# Reading a binding site on NirD: a nanobody, one replacement at a time

One aspartate stands out on this face of the target: a negative charge beside a strand whose backbone is open to pairing. The target is the nitrite reductase small subunit NirD from Neiella, or possibly one domain of it. The binder is a nanobody, and both chains are numbered sequentially from their first residue.

Target sequence: MSDSWISVCDESVLVPDTGICAKVGEDHVAIFKVAGSGDLFAISNICPFGNASVLSRGLIGEVDGQLYVASPLLKQRFRLNDGVCLDDESITIATYPVRVSDGQVEIAA

Starting nanobody: QVQLVESGGGVVQTGDSLMLSCTVSGHTSGIYPMGWFRQTPRKQREFVAAINAYSTSAIYGNSVKGRFTVSRDNAKNMVYLRMNSLKPEDTAVYFCAVIRRGYGRLTEPESYDYWGQGTQVTVSS

Computed backbone of the complex, before any changes:
């Protein structure tokens, strides 16, 4: 059905290789901008290992050519493109389409 | 409210194949993991298969691994369960479910926020 794009912040708020947390509806969404490429990723901010809204504070890494964020809690790694936990594939987090349009970071809702 | 509707169930013979479909409707703000579970009258729901949001990873229960395949079509908001080499033991009501809150463990029923009403699969010997 209709996905509408929701503006969450000005593009300039995104600092490369760091994350921000935005509330989209009832969801806590972590948004990352990758240094160099400028690629954007949006995932659930909730780390399932502590049920805490913390993933935007995690560190970005790479394994086998794929980017992940390491949770600040115990460094569990979540792949940015699909939300799968690299340390336990039975655990996953949501991902969200994200783009820049007219200088605004937008999430598909 | 999110609603899930399963289809494709029926009566088949041992060794046959079936494909179940699950349609998700209602408001969504993201692409969420989905799973298949099954239940017989005197047992708790058994994990069958689950797939992540972008179909890059799927997990299967031990009793169906190698015979069942889960897939999804995000453009149509559908998830599928292809069941090959069916056995009488696969007879059950099959349910699809979604993790709408945006995180969870794919194998645990408690991680899933919304459930379909189920579709019956009966495998005759």
């Amino acid at each position: 059905m209709s996905d509408s794009w929701i503006s969450v912040c000005d593009e300039s708020v995104l600092v490369p290789d760091t994350g921000i947390c935005a509330k989209v509806g009832e969801d806590h969404v972590a948004i990352f901008k990758v240094a160099g490429s400028g690629d954007l990723f949006a995932i659930s901010n909730i780390c399932p290992f502590g049920n805490a809204s913390v993933l935007s504070r995690g560190l970005i890494g790479e394994v086998d050519g794929q980017l992940y964020v390491a949770s600040p809690l115990l460094k569990q790694r979540f792949r940015l493109n699909d939300g799968v936990c690299l340390d336990d594939e039975s655990i996953t987090i949501a991902t969200y389409p994200v783009r820049v349009s007219d200088g605004q970071v937008e999430i598909a809702a | 409210q999110v609603q899930l509707v399963e289809s494709g169930g029926g009566v088949v013979q041992t060794g046959d194949s079936l494909m179940l479909s699950c349609t998700v409707s209602g408001h969504t703000s993201g692409i969420y993991p989905m799973g298949w579970f099954r239940q017989t009258p005197r047992k708790q729901r058994e994990f069958v298969a689950a797939i992540n949001a972008y179909s890059t990873s799927a997990i299967y229960g031990n009793s169906v691994k190698g015979r069942f395949t889960v897939s999804r079509d995000n453009a149509k908001n559908m998830v599928y369960l292809r069941m090959n080499s069916l056995k009488p033991e696969d007879t059950a009501v099959y349910f699809c479910a979604v993790i709408r809150r945006g995180y969870g463990r794919l194998t645990e029923p408690e991680s899933y926020d919304y459930w379909g009403q189920g579709t019956q699969v009966t495998v005759s010997s």

That aspartate is Asp88 of the target. In the starting model, the binder's Arg105 forms a salt bridge with it. Around Arg105, the binder's third loop (CDR3) runs along the target strand, pairing backbone to backbone at Ser90, Thr92 and Ala94, while Tyr103 reaches a largely nonpolar patch of Ile46, Pro48 and Ile93. The second loop (CDR2) faces a more polar region around Asn81, Asp82 and Thr95. Every structure and every verdict on binding below is a computed result, not a laboratory measurement.

Each variant is compared with the parent, meaning the best design so far. At first, that is the starting nanobody.

## Tyr54Asn

What happens when the CDR2 tyrosine at binder position 54 becomes asparagine? The replacement is predicted to be harmless, ranking level with the parent, which stays in place. Tyr54 lies against the target's Asn81, Asp82 and Thr95 and hydrogen-bonds to Thr95. Asn54 keeps that bond, still touches Asp82, and adds a side-chain hydrogen bond to the backbone of Asn81. Polar contact probably makes up for the lost aromatic surface.

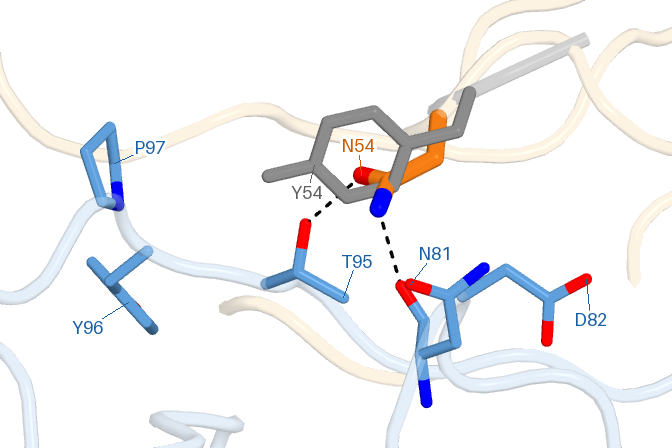
Tyr54Asn, with the old side chain gray, the new one orange and target residues including Asn81, Asp82 and Thr95 blue. Dashes in these pictures mark polar contacts in a single prediction; the discussion ignores those that don't recur across predictions.

## Tyr103Leu

Can leucine stand in for the CDR3 tyrosine at binder position 103? This replacement is computed to be unfavorable, and the parent is kept. Tyr103 rests against the target's Ile46, Pro48 and Ile93 while hydrogen-bonding to Asn51. The model of the variant is too uncertain to show what Leu103 touches. Leucine is nonpolar, but it has neither an aromatic ring nor a hydroxyl, which may be the cost.

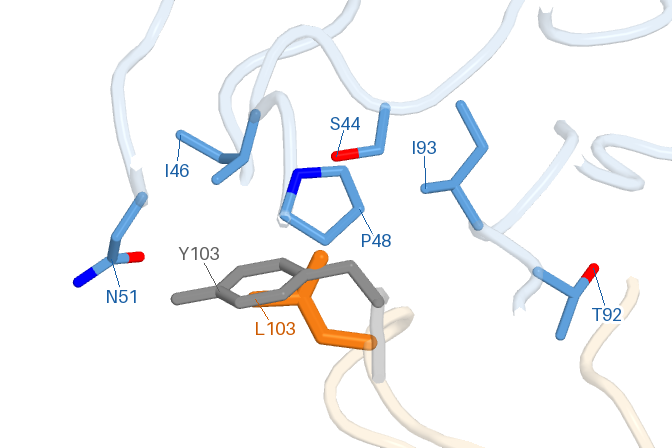
Tyr103Leu, drawn with target residues including Ile46, Pro48, Asn51 and Ile93.

## Tyr54Arg/Tyr103Glu

What if two tyrosines change at once, Tyr54 to arginine in CDR2 and Tyr103 to glutamate in CDR3? The pair is expected to hurt, so neither replacement is carried forward. The parent's tyrosines touch Asn81, Asp82 and Thr95 at one end and the Ile46 patch at the other; no reliable placement exists for their successors. A negative charge suits nonpolar neighbors poorly, so Glu103 may contribute, but the two effects cannot be separated.

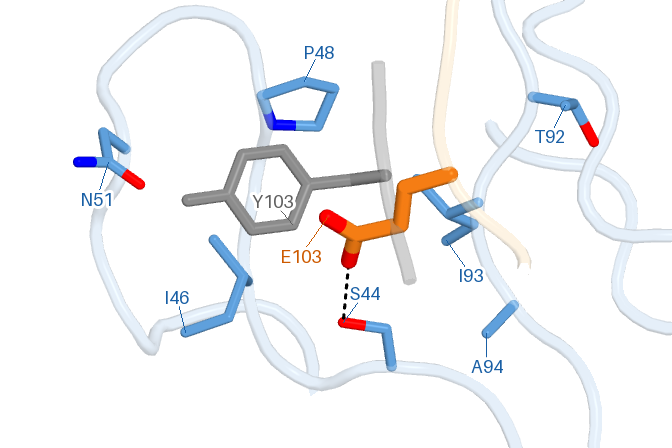
The Tyr103Glu replacement, with target residues including Ile46, Pro48, Asn51 and Ile93.

## Tyr103Arg

How does a long, positively charged side chain fare at binder position 103? The predicted effect is negative, and Tyr103 remains in the parent. The tyrosine's contacts with Ile46, Pro48 and Ile93, and its bond to Asn51, have no dependable counterpart in the variant's model. Arginine has the length to reach the patch, but its charge is probably a poor match for the nonpolar residues there.

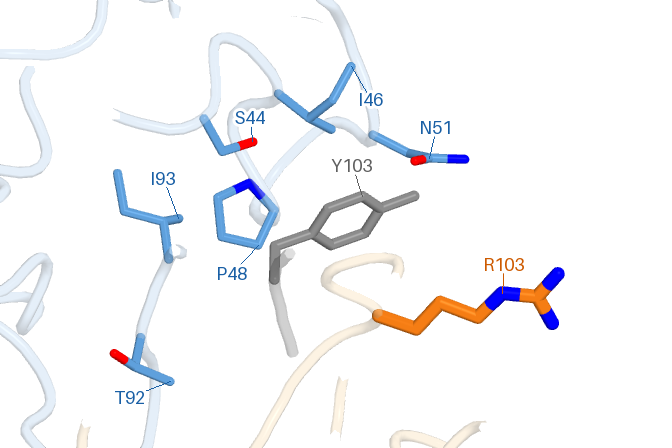
Tyr103Arg laid onto the earlier design's pose, with target residues including Ile46, Pro48, Asn51 and Ile93.

## Arg105Lys

Does the CDR3 residue facing Asp88 have to be arginine, or will lysine do? Lysine is predicted to be harmless: the variant ranks about equal to the parent, which is retained. Arg105 forms the salt bridge with Asp88, hydrogen-bonds to Ser90 and lies against Ser90 and Ile91. Lys105 keeps only the contacts with Ser90 and Ile91 in the model. Its retained positive charge may still suit the acidic surroundings.

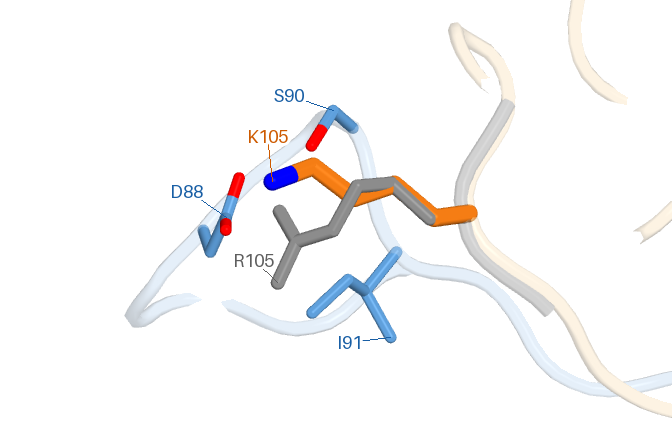
Arg105Lys, drawn with the target's Asp88, Ser90 and Ile91.

## Thr56Val

What does the CDR2 threonine at binder position 56 contribute that valine might not? The replacement is computed to be unfavorable, leaving the parent unchanged. Thr56 hydrogen-bonds to the target's Asp82, whereas the position of Val56 cannot be modelled with confidence. Valine is close to threonine in size but nonpolar, probably a drawback beside a charged aspartate.

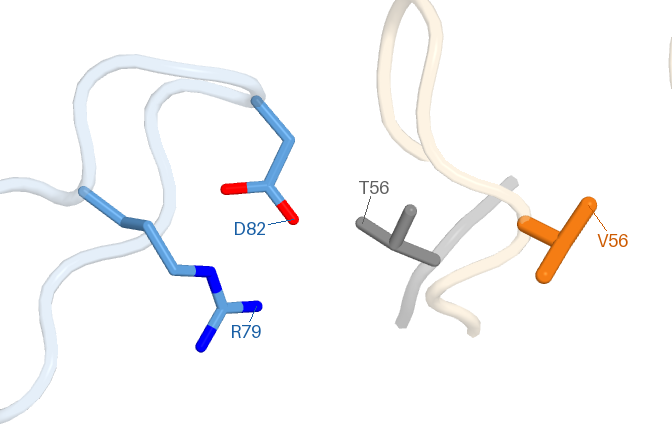
Thr56Val, shown with the target's Arg79 and Asp82.

## Tyr103Pro

Would a compact, rigid proline serve at binder position 103? It is predicted to be harmful, and the parent keeps its tyrosine. Tyr103's contacts with Ile46, Pro48 and Ile93 and its hydrogen bond to Asn51 are the reference; the model does not settle where Pro103 goes. Proline is nonpolar but smaller than tyrosine and without a hydroxyl, so it likely cannot replace both kinds of contact.

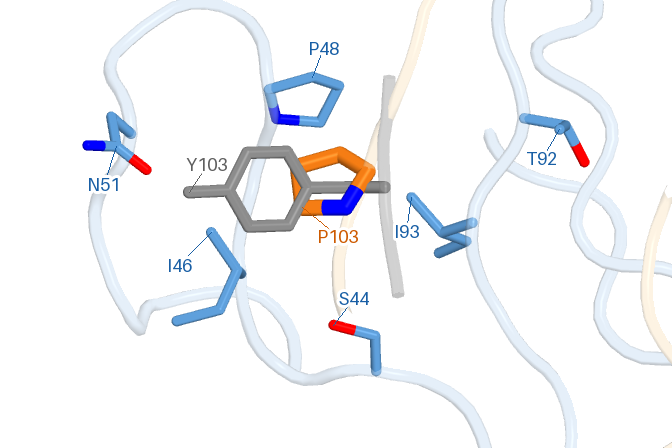
Tyr103Pro, drawn with target residues including Ile46, Pro48, Asn51 and Ile93.

## Thr107Gln

Does a longer polar side chain matter at binder position 107, late in CDR3? The variant is predicted to be harmless, level with a parent that stays as it is. Both Thr107 and Gln107 only graze the target's Ser90. Elsewhere, Tyr54 loses its hydrogen bond to Thr95, with no visible penalty in the ranking. A residue at the margin of the interface probably has little influence.

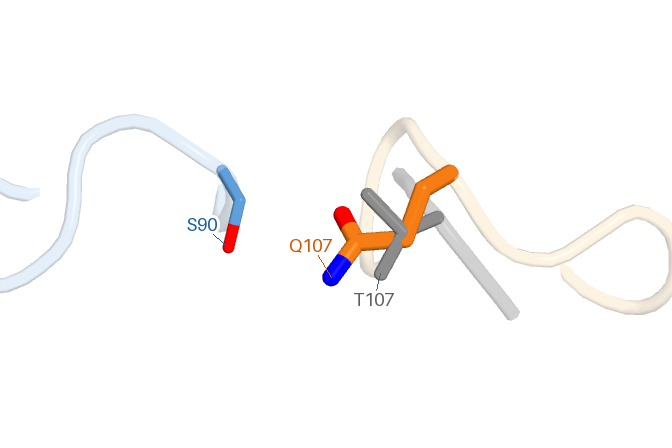
Thr107Gln, with the target's Ser90.

## Gly104Tyr/Thr107Ser

What follows when CDR3 takes tyrosine for Gly104 and serine for Thr107 together? The combination is expected to hurt badly, and the parent survives intact. Gly104 pairs backbone to backbone with the target's Thr92, and Thr107 sits at the edge near Ser90. Neither new residue can be placed reliably. Tyrosine's bulk may disturb the close strand pairing, though the joint test cannot assign the blame.

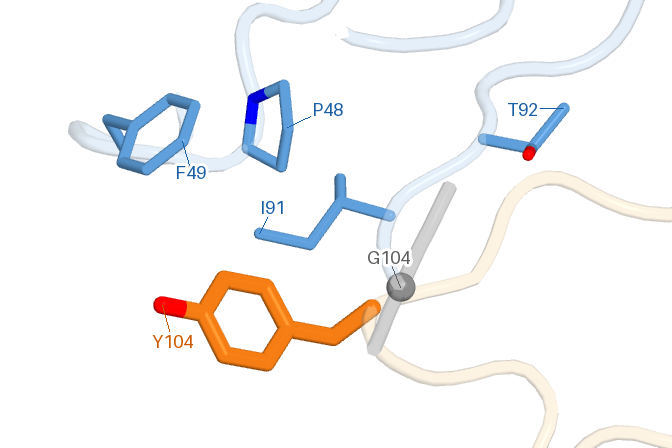
The Gly104Tyr replacement, with the target's Pro48, Phe49, Ile91 and Thr92.

## Gly102Pro

What if the CDR3 glycine at binder position 102 becomes proline? The replacement is computed to be strongly favorable, so Pro102 is carried forward in a new parent. Gly102 offers only a backbone hydrogen bond with the target's Ala94. Pro102 keeps that bond and also rests against Ile46, while Tyr54 gives up its contact with Asn81. The added nonpolar contact is a likely source of the gain.

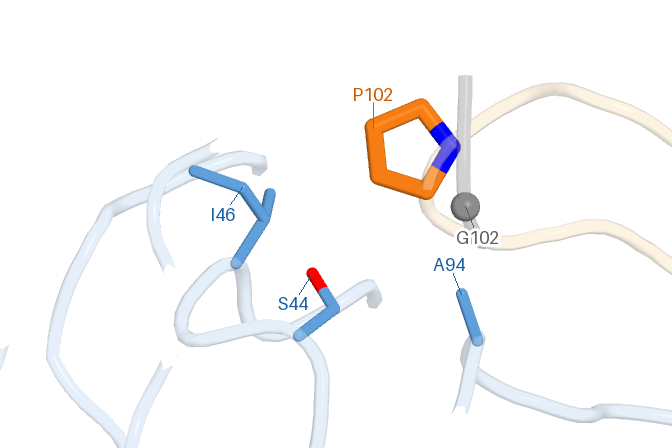
Gly102Pro, drawn with the target's Ser44, Ile46 and Ala94.

## Ile59Pro/Tyr103Leu

With Pro102 in place, how does the binder respond to proline at CDR2 position 59 and leucine at CDR3 position 103? The predicted effect is strongly negative, and both replacements are dropped. In this parent, Ile59 touches the target's Ser90, and Tyr103 meets Ile46, Pro48, Asn51 and Ile93 while bonding to Asn51. The variant's model is unclear at both positions. Tyr103Leu alone already ranks below the earlier parent, so it may share the blame; Ile59Pro is never tested by itself.

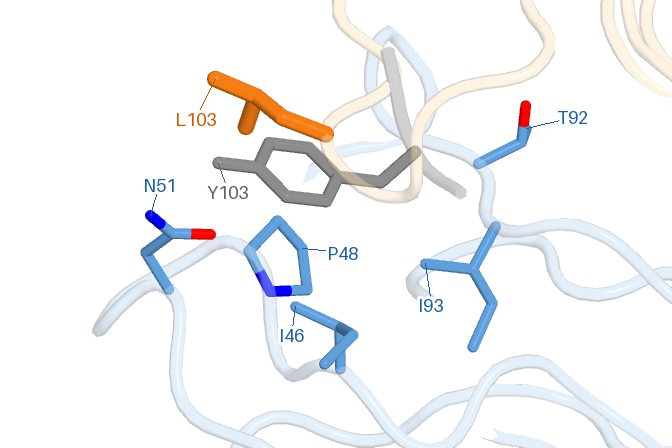
The Tyr103Leu replacement in the Pro102 background, with target residues including Ile46, Asn51 and Ile93.

## Gly30Ser

Can a change in the first loop (CDR1), glycine to serine at binder position 30, matter to this interface? It is expected to help, and Ser30 joins Pro102 in the parent. Yet neither Gly30 nor Ser30 makes a lasting contact with the target, so the contacts leave the improvement unexplained.

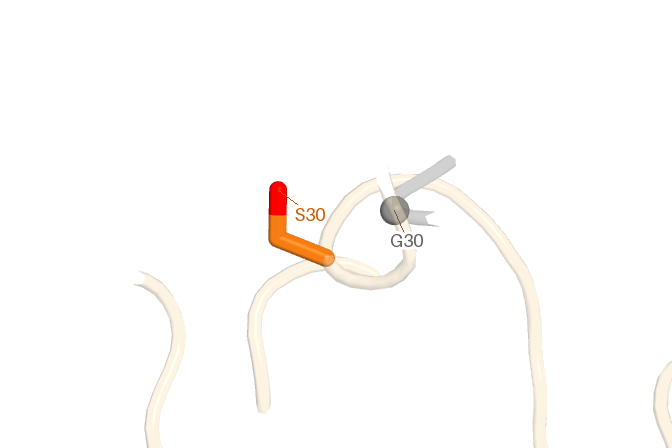
Gly30Ser, where no target residue is close enough to be drawn.

## Asn52Arg

What does a large positive side chain do at CDR2 position 52? It is predicted to be harmful, and the parent keeps Asn52. Both residues lie against the target's Val84. Arg52 gains a hydrogen bond to the backbone of Glu89, but Thr56 loses its bond to Asp82. The bulkier side chain may disturb its surroundings more than its new bond repays.

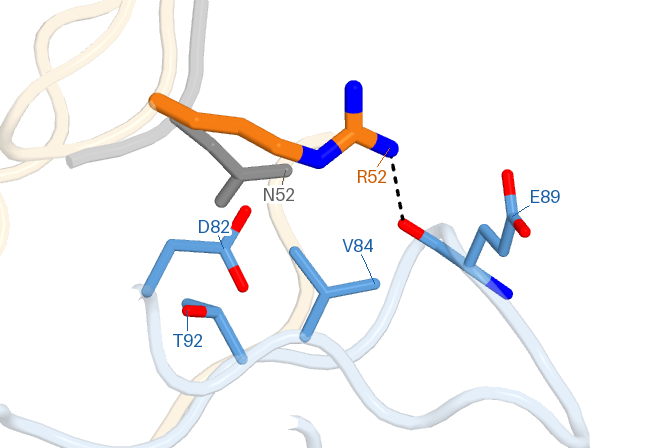
Asn52Arg, shown with target residues including Asp82, Val84 and Glu89.

## Pro33Leu

Is the CDR1 proline at binder position 33 replaceable by another nonpolar residue, leucine? The variant is computed to be highly unfavorable, so Pro33 stays. Proline sits against the target's Thr92; Leu33 has only faint contact with Thr92 and Ala94, and the whole pose shifts. New contacts appear, including Ser30 with Asp27 of the target, but Thr56 loses Asp82, Ile59 loses Ser90 and Tyr103 loses its contact with Asn51. Leucine's different size and shape probably fit this spot poorly.

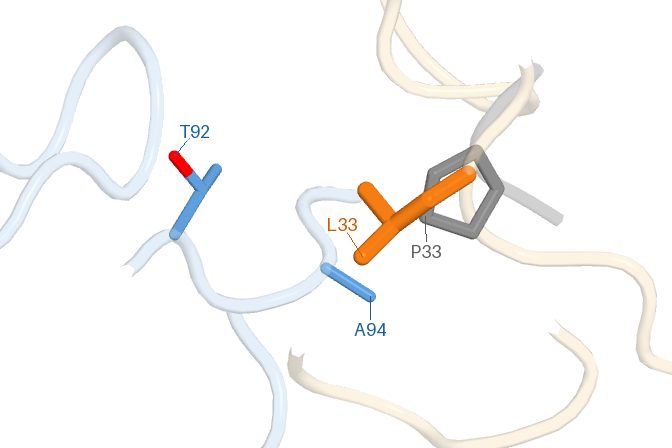
Pro33Leu, with the old binder laid onto the new pose beside the target's Thr92 and Ala94.

## Ile31Ala/Asn52Arg

What if arginine at position 52 comes with alanine in place of CDR1's Ile31? The predicted effect is strongly negative, and neither change is kept. Ala31 still touches the target's Pro97 and gains a backbone hydrogen bond to Thr95. Arg52 again bonds to the backbone of Glu89, but now lies near the target's Arg79, a like charge that may be unwelcome. Contacts from Thr56 to Asp82, and from Ile59 and Leu106 to Ser90, disappear. Asn52Arg alone also ranks below this parent, though less severely; the share due to Ile31Ala is uncertain.

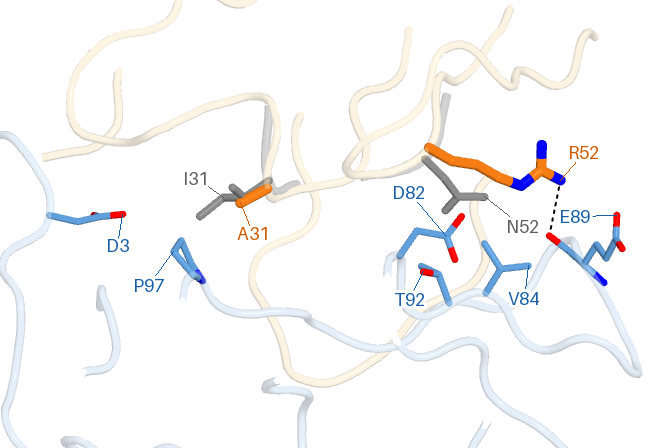
Ile31Ala/Asn52Arg, with target residues including Val84, Glu89, Thr92 and Pro97.

## Tyr54Asn/Thr56Asp

How does CDR2 behave with asparagine at position 54 and aspartate at position 56? The pair is computed to be favorable, and both replacements enter the parent. Tyr54 here has only light contact with the target's Asn81 and Thr95. Asn54 hydrogen-bonds to Asn81 through its own backbone, to Asn81's backbone through its side chain, and to Thr95. Asp56 makes no lasting contact, giving up Thr56's bond to Asp82. Asn54's polar fit is a plausible reason for the gain, but the pair does not isolate it.

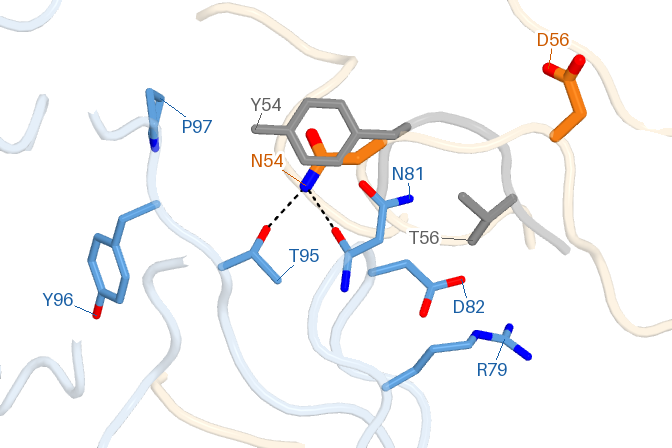
Tyr54Asn/Thr56Asp, drawn with target residues including Asn81, Asp82 and Thr95.

## The overall best design

The last parent is the overall best, predicted to be far better than the starting nanobody. It carries Gly30Ser, Tyr54Asn, Thr56Asp and Gly102Pro.

Final nanobody: QVQLVESGGGVVQTGDSLMLSCTVSGHTSSIYPMGWFRQTPRKQREFVAAINANSDSAIYGNSVKGRFTVSRDNAKNMVYLRMNSLKPEDTAVYFCAVIRRPYGRLTEPESYDYWGQGTQVTVSS

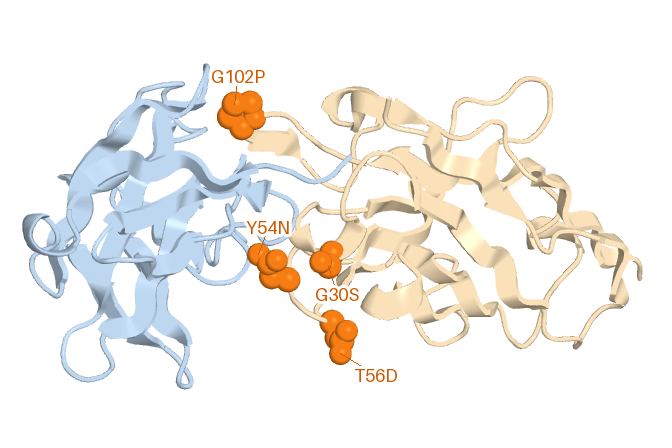
The whole final complex, with the target pale blue, the binder pale orange and the side chains that differ from the start as orange spheres.

## What this target wants from a binder

The predictions favor a CDR3 that pairs with the target strand at Ser90, Thr92 and Ala94. Position 102 favors proline, which adds contact with Ile46. Position 103 favors tyrosine, whose ring and hydroxyl serve both the nonpolar patch and Asn51; leucine, arginine and proline each rank worse there, and glutamate does so in a pair. Position 105 calls for a long, positive side chain near Asp88, with arginine and lysine ranking alike. Keeping glycine at 104 is prudent, though its tyrosine replacement is tested only in company.

In CDR1, proline at 33 is favored over leucine. Serine at 30 is expected to help for reasons the contacts do not show. Keeping Ile31 is the cautious choice.

In CDR2, position 54 suits a small polar residue: asparagine is harmless alone and belongs to a favorable pair. Position 56 disfavors nonpolar valine, while aspartate is accepted alongside Asn54. Position 52 favors asparagine over a bulky, positive arginine. Proline at 59 remains a doubtful choice, since it appears only in a harmful pair.